A phenylalanine sits on one strand of this target, followed directly by three glutamates: a greasy ring beside a run of negative charge. The protein is a GNAT family N-acetyltransferase from Lactobacillaceae, and facing it is a helical minibinder of 78 residues.

The target reads: MEIKSSNSLESSVYKDALALRKEVFIMEQGVSLELEVAGEKGPLYFTGYLDELPVATARAFEEEPGVWHIQRVAVKKEHRGQGLASELLNGIEVSARDHKINTLTLGAQDQAQAFYKKLGYQVVGEGFMEAGIAHHRMDKSLLS

The starting binder reads: NRERERRRALRVAREFVRLYKEVRAAGEDGLTPAQVYEFRRARGVSYDQMRRYVQLLAEHEGDPDVRAYAAIFLAPMG

Computed backbone of the complex, before any changes:
């Protein structure tokens, strides 16, 4: 999978990411358009391609100095179960190291914890509810 | 004291919502990550605290726009 990134809302990387997010979060999961597209300016967007087809996306923003927060992880339905999300997150980790980031963080659905633990993330802090789904913050240190 | 902490949380969340609304009224899409960080840093509030404060306000105010700024912290898959 080829992974491209951009912080520009005019880029094909962003436009492809937004189209995937609409397909996955709005059409499949019922997230409202207003909630899905809140706060689009600022993050670095990542989109993964198979033969120029956009199949996976996420975004990262600097939550505080040295810490990237990853959001909006989505894989096209027909391409799930092939390790593409893992490949995307590994690519984001490479980019984070290039940007001198020390920690990756995300809010993981509790049912996805095993997936993130295999990638070296650990549960931190207390659980919280979002859109009726239980979550925990999970962190990965890049300092070793 | 839990009641003082709750009152502070609601006050901070209302200030955050006011800033979001001002930015939207000025024609912006919403708060950028940098603007959220500066707001939090000035008040000694962590990202997780800010998420909880906005969620608390959403439960108590019924403002239809509160869900939009709470979504800055929501991540359907992360």
């Amino acid at each position: 999978m080829e992974i491209k990134s951009s912080n520009s809302l005019e880029s094909s990387v962003y436009k492809d990411a937004l189209a995937l997010r609409k397909e996955v979060f709005i059409m499949e999961q019922g997230v409202s358009l207003e909630l899905e597209v809140a706060g689009e300016k600022g993050p670095l967007y990542f989109t993964g391609y198979l033969d120029e087809l956009p199949v996976a996306t996420a975004r990262a923003f600097e939550e505080e100095p040295g810490v990237w927060h990853i959001q909006r992880v989505a894989v096209k339905k027909e391409h799930r179960g092939q390790g593409l999300a893992s490949e995307l997150l590994n690519g984001i980790e490479v980019s984070a190291r290039d940007h001198k980031i020390n920690t990756l963080t995300l809010g993981a659905q509790d049912q996805a914890q095993a997936f993130y633990k295999k990638l070296g993330y650990q549960v931190v802090g207390e659980g919280f509810m979002e859109a009726g789904i239980a979550h925990h913050r999970m962190d990965k240190s890049l300092l070793s | 004291n839990r009641e003082r902490e709750r009152r502070r949380a609601l006050r901070v969340a209302r200030e955050f919502v006011r800033l979001y609304k001002e930015v939207r009224a000025a024609g912006e899409d919403g708060l950028t990550p940098a603007q959220v960080y500066e707001f939090r840093r000035a008040r000694g509030v962590s990202y997780d605290q800010m998420r909880r404060y906005v969620q608390l306000l959403a439960e108590h105010e019924g403002d239809p726009d509160v869900r939009a700024y709470a979504a800055i912290f929501l991540a359907p898959m992360g």

Nothing here is measured in a lab; every structure and every outcome is a computer prediction. Substitutions are always in the binder, and the residues they touch belong to the target. Each variant is compared with the parent sequence, the best design so far.

What is your verdict on R40A+Y47F+L74S: a help, a hindrance, or neither? In helix 2, R40 forms a salt bridge with the target's E64 and hydrogen-bonds to the E63 backbone. Y47 in helix 3 lies against F61, E63 and H69, and L74 in helix 4 against E130. A large hindrance, by prediction. No reliable binding arrangement emerges, so new contacts cannot be read. Alanine can make neither of the arginine's side-chain bonds, a plausible cause, though all three substitutions are suspects.

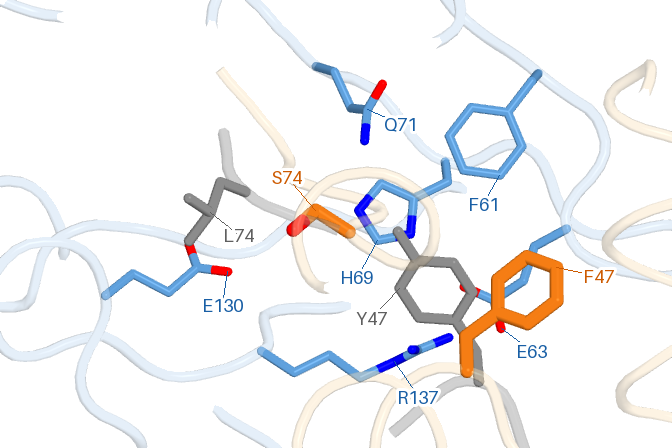
Y47F and L74S, laid onto the earlier pose near the target's F61, E63, H69 and E130, with old side chains gray, new ones orange and target residues blue. The close-ups each come from a single predicted structure, whose polar contacts are dashed; the discussion ignores those that don't recur across predictions.

Would L31H+G78N make a stronger or a weaker candidate? Loop residue L31 grazes the target's G39, and the terminal G78 bonds backbone to backbone with G107. Weaker, the prediction says. H31 finds no lasting partner, while N78 keeps that bond and adds one to R72. The binder shifts: its R51 trades packing on F128 for a salt bridge with E130, and its L74 and A75 let go of E130. These losses may outweigh the gains.

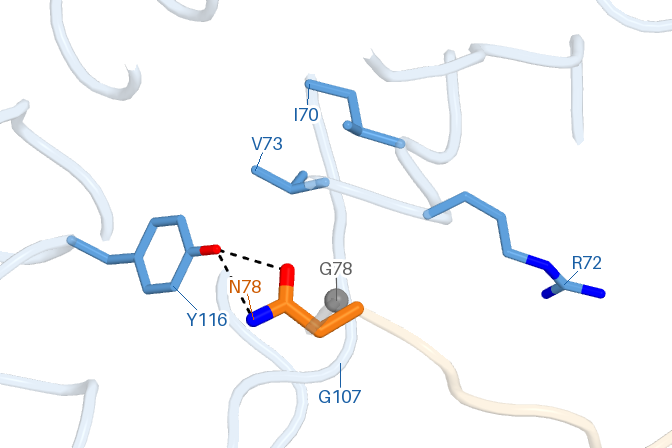
G78N beside the target's R72 and G107.

Is E61S+A68R worse at binding than the parent sequence? The binder's E61, in a loop, has no regular partner, and A68 in helix 4 only brushes the target's E34, L35 and A38. No, it is predicted to be better, and it becomes the parent sequence. S61 stays out of contact, but R68 forms a salt bridge with E34. The pose adjusts, and the binder's D29 gains a bond to the G39 backbone. A long cation reaching an acid is the likeliest explanation, although shedding a negative charge near an acidic site could also help.

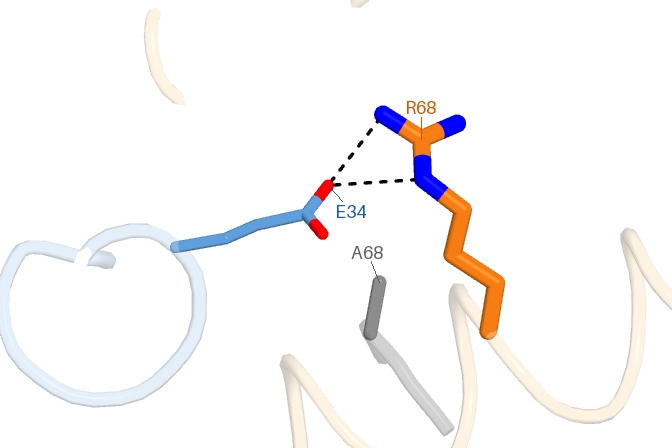
A68R with the target's E34, the old binder laid onto the new pose.

If the parent sequence acquires R40Y+D48E+L74V, which way does binding move? R40 holds the target's E63 and E64, D48 in helix 3 pairs with R137, and L74 now just skims E130. Steeply downward, in the prediction. Y40 and V74 make no consistent contact, and E48 bonds to the E126 backbone instead of R137. The binder slides, pulling its D29 away from G39 and E40. Losing the arginine again looks costly, though it is not changed alone.

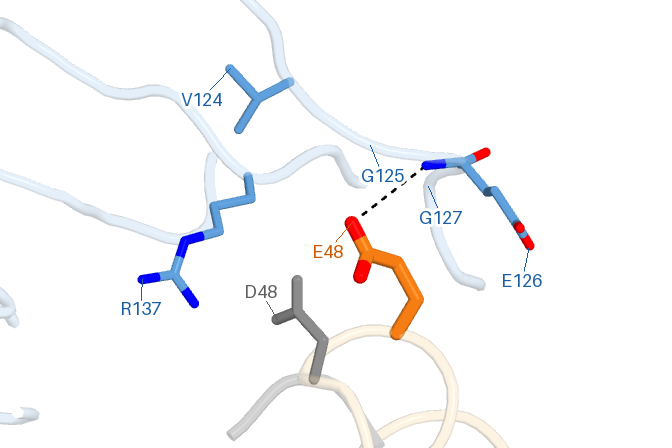
D48E near the target's E126 and R137.

Should we expect D29E+G78D to keep, gain or lose binding? Loop residue D29 hydrogen-bonds to the backbone of the target's G39 and E40, while G78 hardly meets E130. It is expected to lose binding. D78 bonds to G107 and helix 4 adds some packing, but E29 only grazes E40 and K41. An extra methylene may spoil the carboxylate's fit against this target loop.

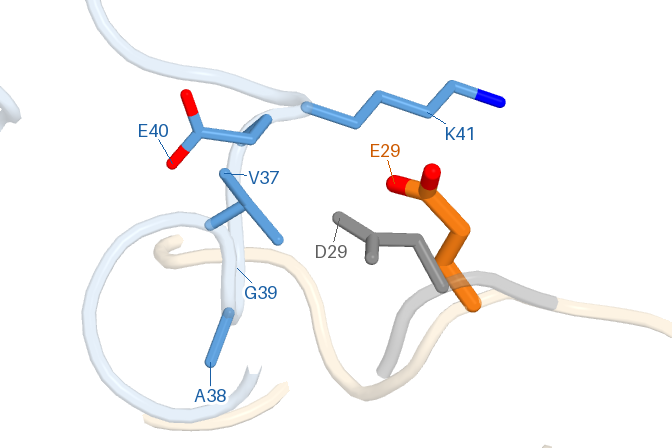
D29E along the target's G39, E40 and K41.

Plainly, does D48E+R51E+I72V help or harm? In helix 3, D48 pairs with the target's R137 and R51 rests on F128; in helix 4, I72 rests on E34. It harms predicted binding badly. E48 touches R137 without a salt bridge, E51 loses contact, and V72 moves to A38. The binder's Q55 also drops its bond to the M129 backbone. Reversing the charge at 51, near the target's E130, plausibly contributes.

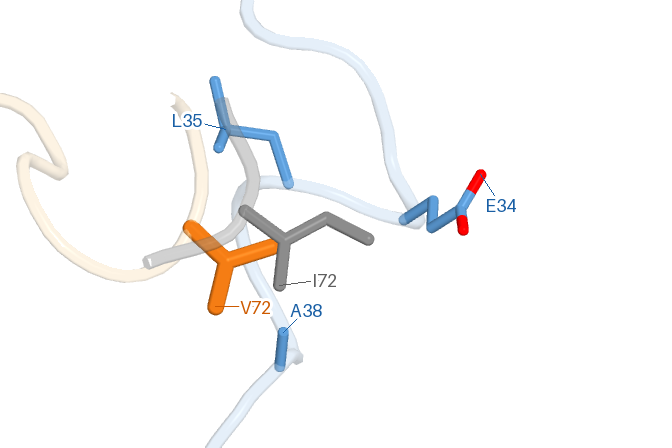
I72V among the target's E34, L35 and A38.

How would you judge Q35E+D48R+P76A: help, hindrance, or neither? Q35 in helix 2 has no settled partner, D48 has its salt bridge with the target's R137, and P76 in helix 4 bonds through its backbone to Q71. A predicted help, and all three are carried forward. The binder's E35 remains uninvolved, and R48 lies against R137 despite their like charges. A76 packs on A38 and adds a backbone bond to R59, while the binder's R51 pairs with E130 and its M77 settles on F61. Replacing the rigid proline may let the helix end seat better, and the old salt bridge at 48 appears dispensable.

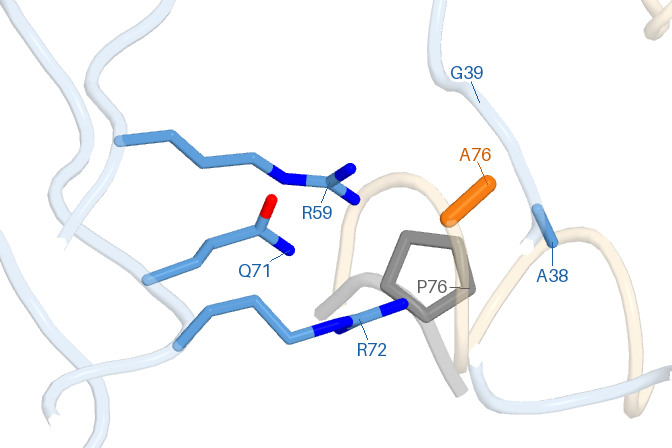
P76A beside the target's A38, R59 and Q71.

Is D29E+Q55Y the stronger candidate or the weaker? D29 grips the target's backbone at G39 and E40, and Q55 in helix 3 hydrogen-bonds to that of M129. Weaker, as modelled. E29 now bonds to E40 and K41, one residue further along, and Y55 scarcely reaches M129. The lost glutamine bond may matter, and glutamate again fails to reproduce the aspartate's hold.

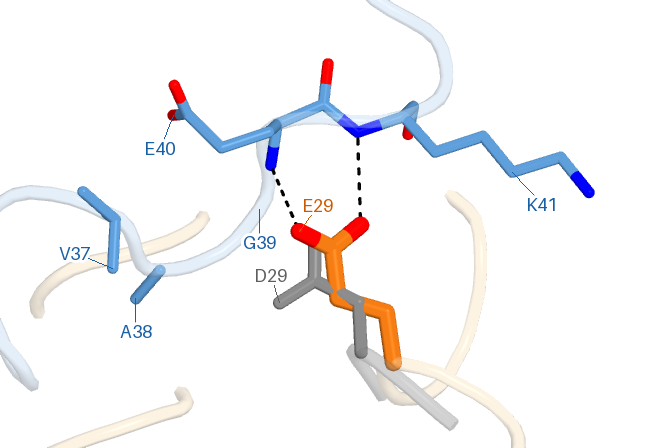
D29E against the target's G39, E40 and K41.

Does Y47R+R48G+A76K bind worse than the parent sequence? Y47 lies on the target's E63 and H69, R48 on R137, and A76 fits against A38 while bonding to R59 and Q71. Yes, far worse by prediction, with no trustworthy pose to inspect. General chemistry offers several possibilities: an aromatic ring is gone, glycine tends to loosen a helix, and lysine brings bulk and positive charge near the target's R59.

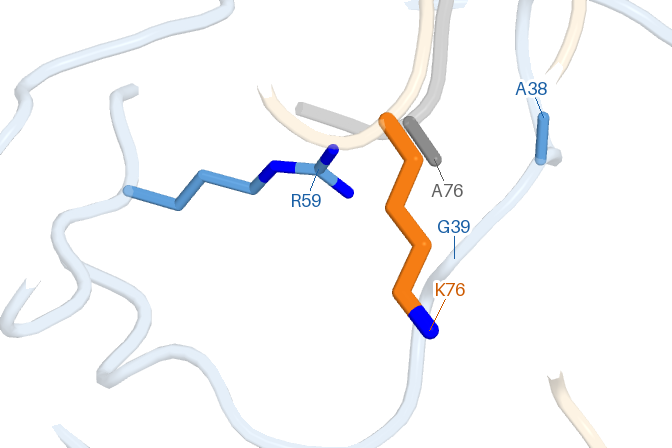
A76K near the target's A38, G39 and R59.

Suppose the parent sequence takes on D29I+Y47N+R68K; where does binding go? D29 holds the target's G39 and E40, Y47 covers E63 and H69, and R68 pairs with E34. Sharply down, the prediction suggests. I29, whose side chain cannot hydrogen-bond, merely leans on K41. N47 bonds to E63 but leaves H69, and K68 hardly reaches E34. The binder's R40 also loses the E63 backbone. With so much disturbed, no single substitution can be blamed.

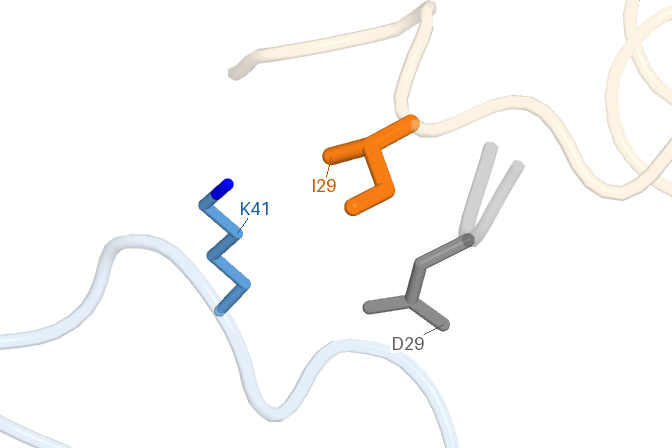
D29I by the target's K41, the old binder laid onto the new pose.

Is P33V+Y47F+G78L likely to keep, gain or lose binding? P33 in helix 2 sits on the target's F61, Y47 on E63 and H69, and G78 lightly touches H69 and Q71. A heavy loss is predicted. V33 touches F61 and E63, F47 exchanges H69 for R137, and L78 adds no firm contact. The binder's R40 and A76 lose their bonds to E63 and R59. Proline's compact ring may seat helix 2 in a way valine cannot, though the other substitutions cloud that inference.

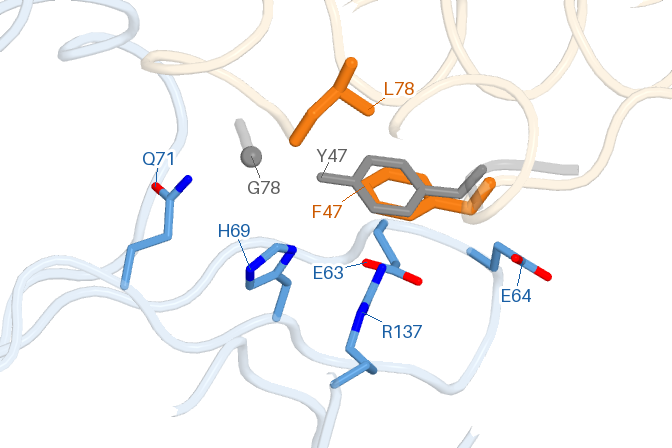
Y47F and G78L with the target's E63, H69, Q71 and R137.

Simply put, does Y37K+R48E+R68L help or harm? Y37 in helix 2 lies across the target's E64 and P65, R48 touches R137, and R68 pairs with E34. It harms, greatly, according to the prediction. K37 finds a salt bridge with E62 and the binder's R41 finds one with E64, but E48 and L68 only graze their partners. The new charge pairs apparently cannot make up for the lost aromatic packing and the lost link to E34.

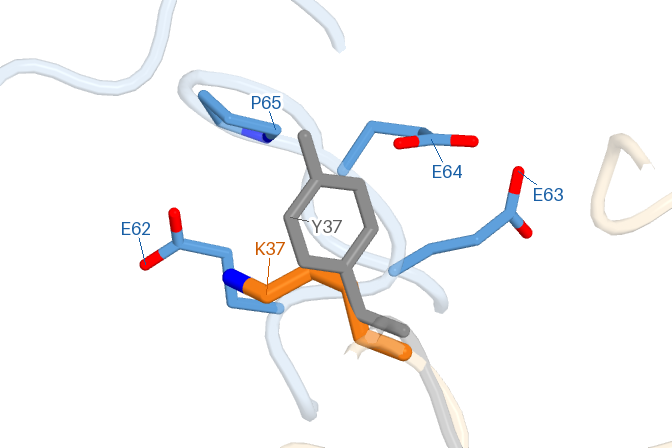
Y37K beside the target's E62, E64 and P65.

What verdict does R43H+Y47F+G78S deserve: help, hindrance, or neither? R43 in helix 2 makes no sustained contact, Y47 rests on the target's E63 and H69, and G78 brushes H69 and Q71. A help, as computed, and this is the new parent sequence. H43 stays clear of the target, F47 keeps the tyrosine's packing, and S78 gains a backbone bond to Q71, which may account for the improvement. The ring at 47 seems to suffice without its hydroxyl, so the earlier losses involving Y47F probably owe more to its companions.

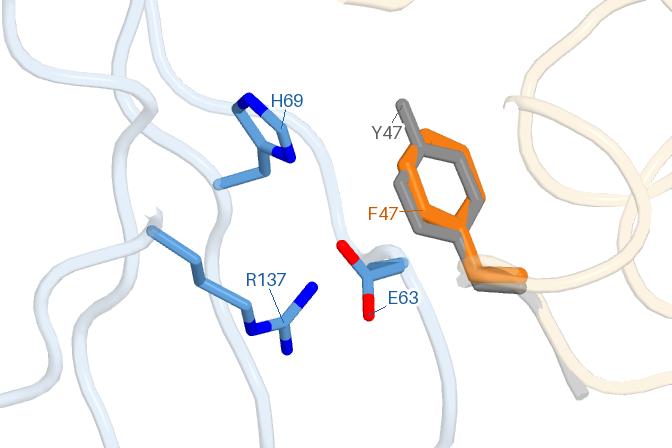
Y47F against the target's E63, H69 and R137.

Would I72V+A76N be a stronger or a weaker binder? I72 packs against the target's E34, and A76 against A38, with backbone bonds to R59 and Q71. Weaker, the modelling suggests. V72 touches E34 and L35; N76 still bonds to R59 and Q71 but gives up A38. The binder's R52 also loses a salt bridge with E126. A small nonpolar side chain may suit position 76 better, though the contacts leave the cause uncertain.

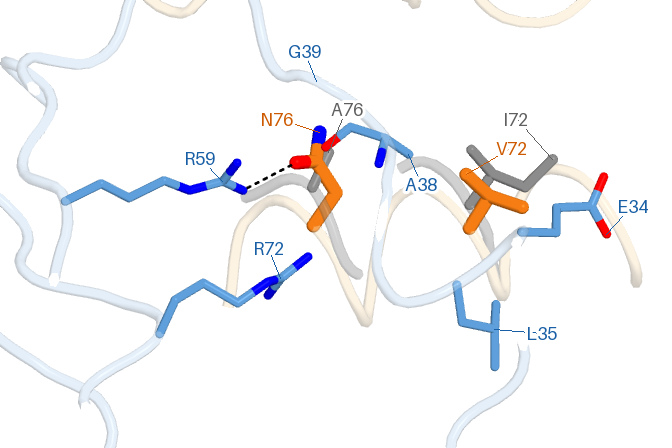
A76N and I72V near the target's E34, L35, A38 and R59.

Is D29T+M77L a worse binder than the parent sequence? D29 bonds to the target's G39 and E40, and M77, at the end of helix 4, lies on F61. Yes, it is predicted to be worse. T29 only skims K41, and L77 meets F61, H69 and Q71 loosely. The binder's A76 and S78 lose their bonds to R59 and Q71. Threonine lacks the carboxylate that suits backbone NH groups, and leucine may unsettle the helix end.

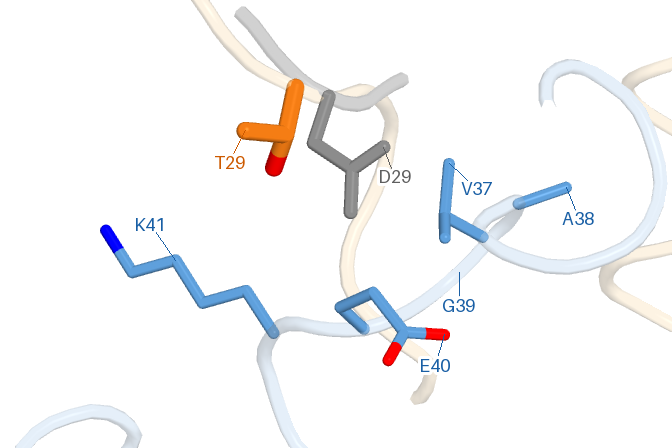
D29T along the target's G39, E40 and K41.

If we give the parent sequence R51Y+R52A+M77V, which way does binding shift? R51 packs on the target's F128 and pairs with E130, its neighbor R52 pairs with E126, and M77 lies on F61. Probably nowhere; predicted binding stays about level, and the parent sequence stands. Both salt bridges vanish, but Y51 still covers F128, and V77 keeps F61 while adding a backbone bond to H69. Packing may count for more than charge pairing here, or the new bond may compensate.

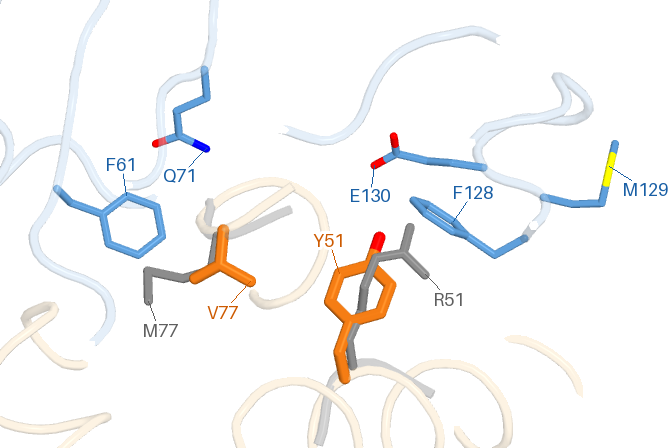
M77V and R51Y with the target's F61, F128 and E130.

Do you expect P33K+M77F to keep, gain or lose binding? Both P33 and M77 rest on the target's F61. A large loss is expected. F77 stays on F61, but K33 leaves it and only brushes E62. The binder's D29 loses its packing on G39, and its Y37 that on E64. This again hints that the proline positions its whole stretch of the binder, although the bulkier F77 may share the blame.

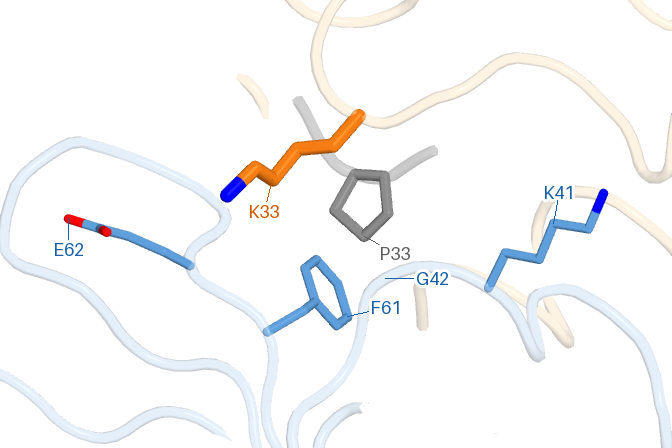
P33K near the target's F61 and E62.

The best design is therefore the R43H+Y47F+G78S variant, which also carries E61S+A68R and Q35E+D48R+P76A. Its predicted binding is far better than the starting design's, and its interface is modelled with confidence.

Its sequence is: NRERERRRALRVAREFVRLYKEVRAAGEDGLTPAEVYEFRRAHGVSFRQMRRYVQLLAEHSGDPDVRRYAAIFLAAMS

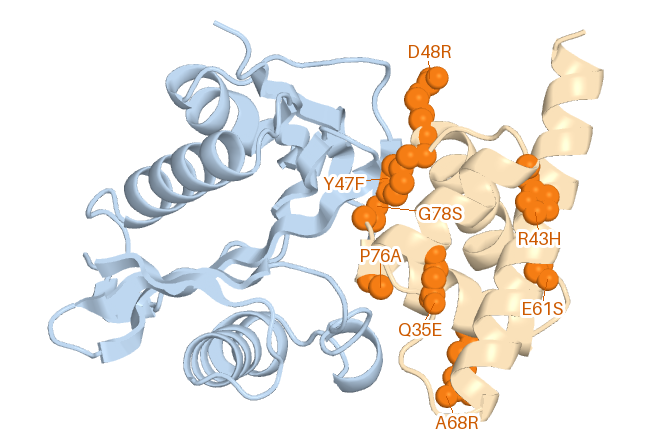
The final complex, target pale blue and binder pale orange, with side chains that differ from the start shown as orange spheres.

So what does this target want? Because substitutions always come in groups, each preference is an inference. The predictions favor covering the target's F61 with proline at binder position 33 and a moderate nonpolar side chain, methionine or valine, at 77. Along the acidic strand they favor tyrosine at 37 against E64 and P65, arginine at 40 for E63 and E64, and an aromatic ring at 47 against E63 and H69. Aspartate at 29 suits the backbone of the target's G39 and E40, and arginine at 68 suits its E34. They also favor isoleucine kept at 72, small residues at 76 and 78 whose backbones reach R59 and Q71, glutamine at 55 for M129, and arginine or tyrosine at 51 to lie on F128.

The predictions argue against replacing the binder's D29, P33, R40 or R68, giving up the rings at 37 or 47, enlarging A76, or placing glutamate at 48 or 51. They also discourage trading a snug ring for a new charge pair, since salt bridges gained do not reliably improve predicted binding here.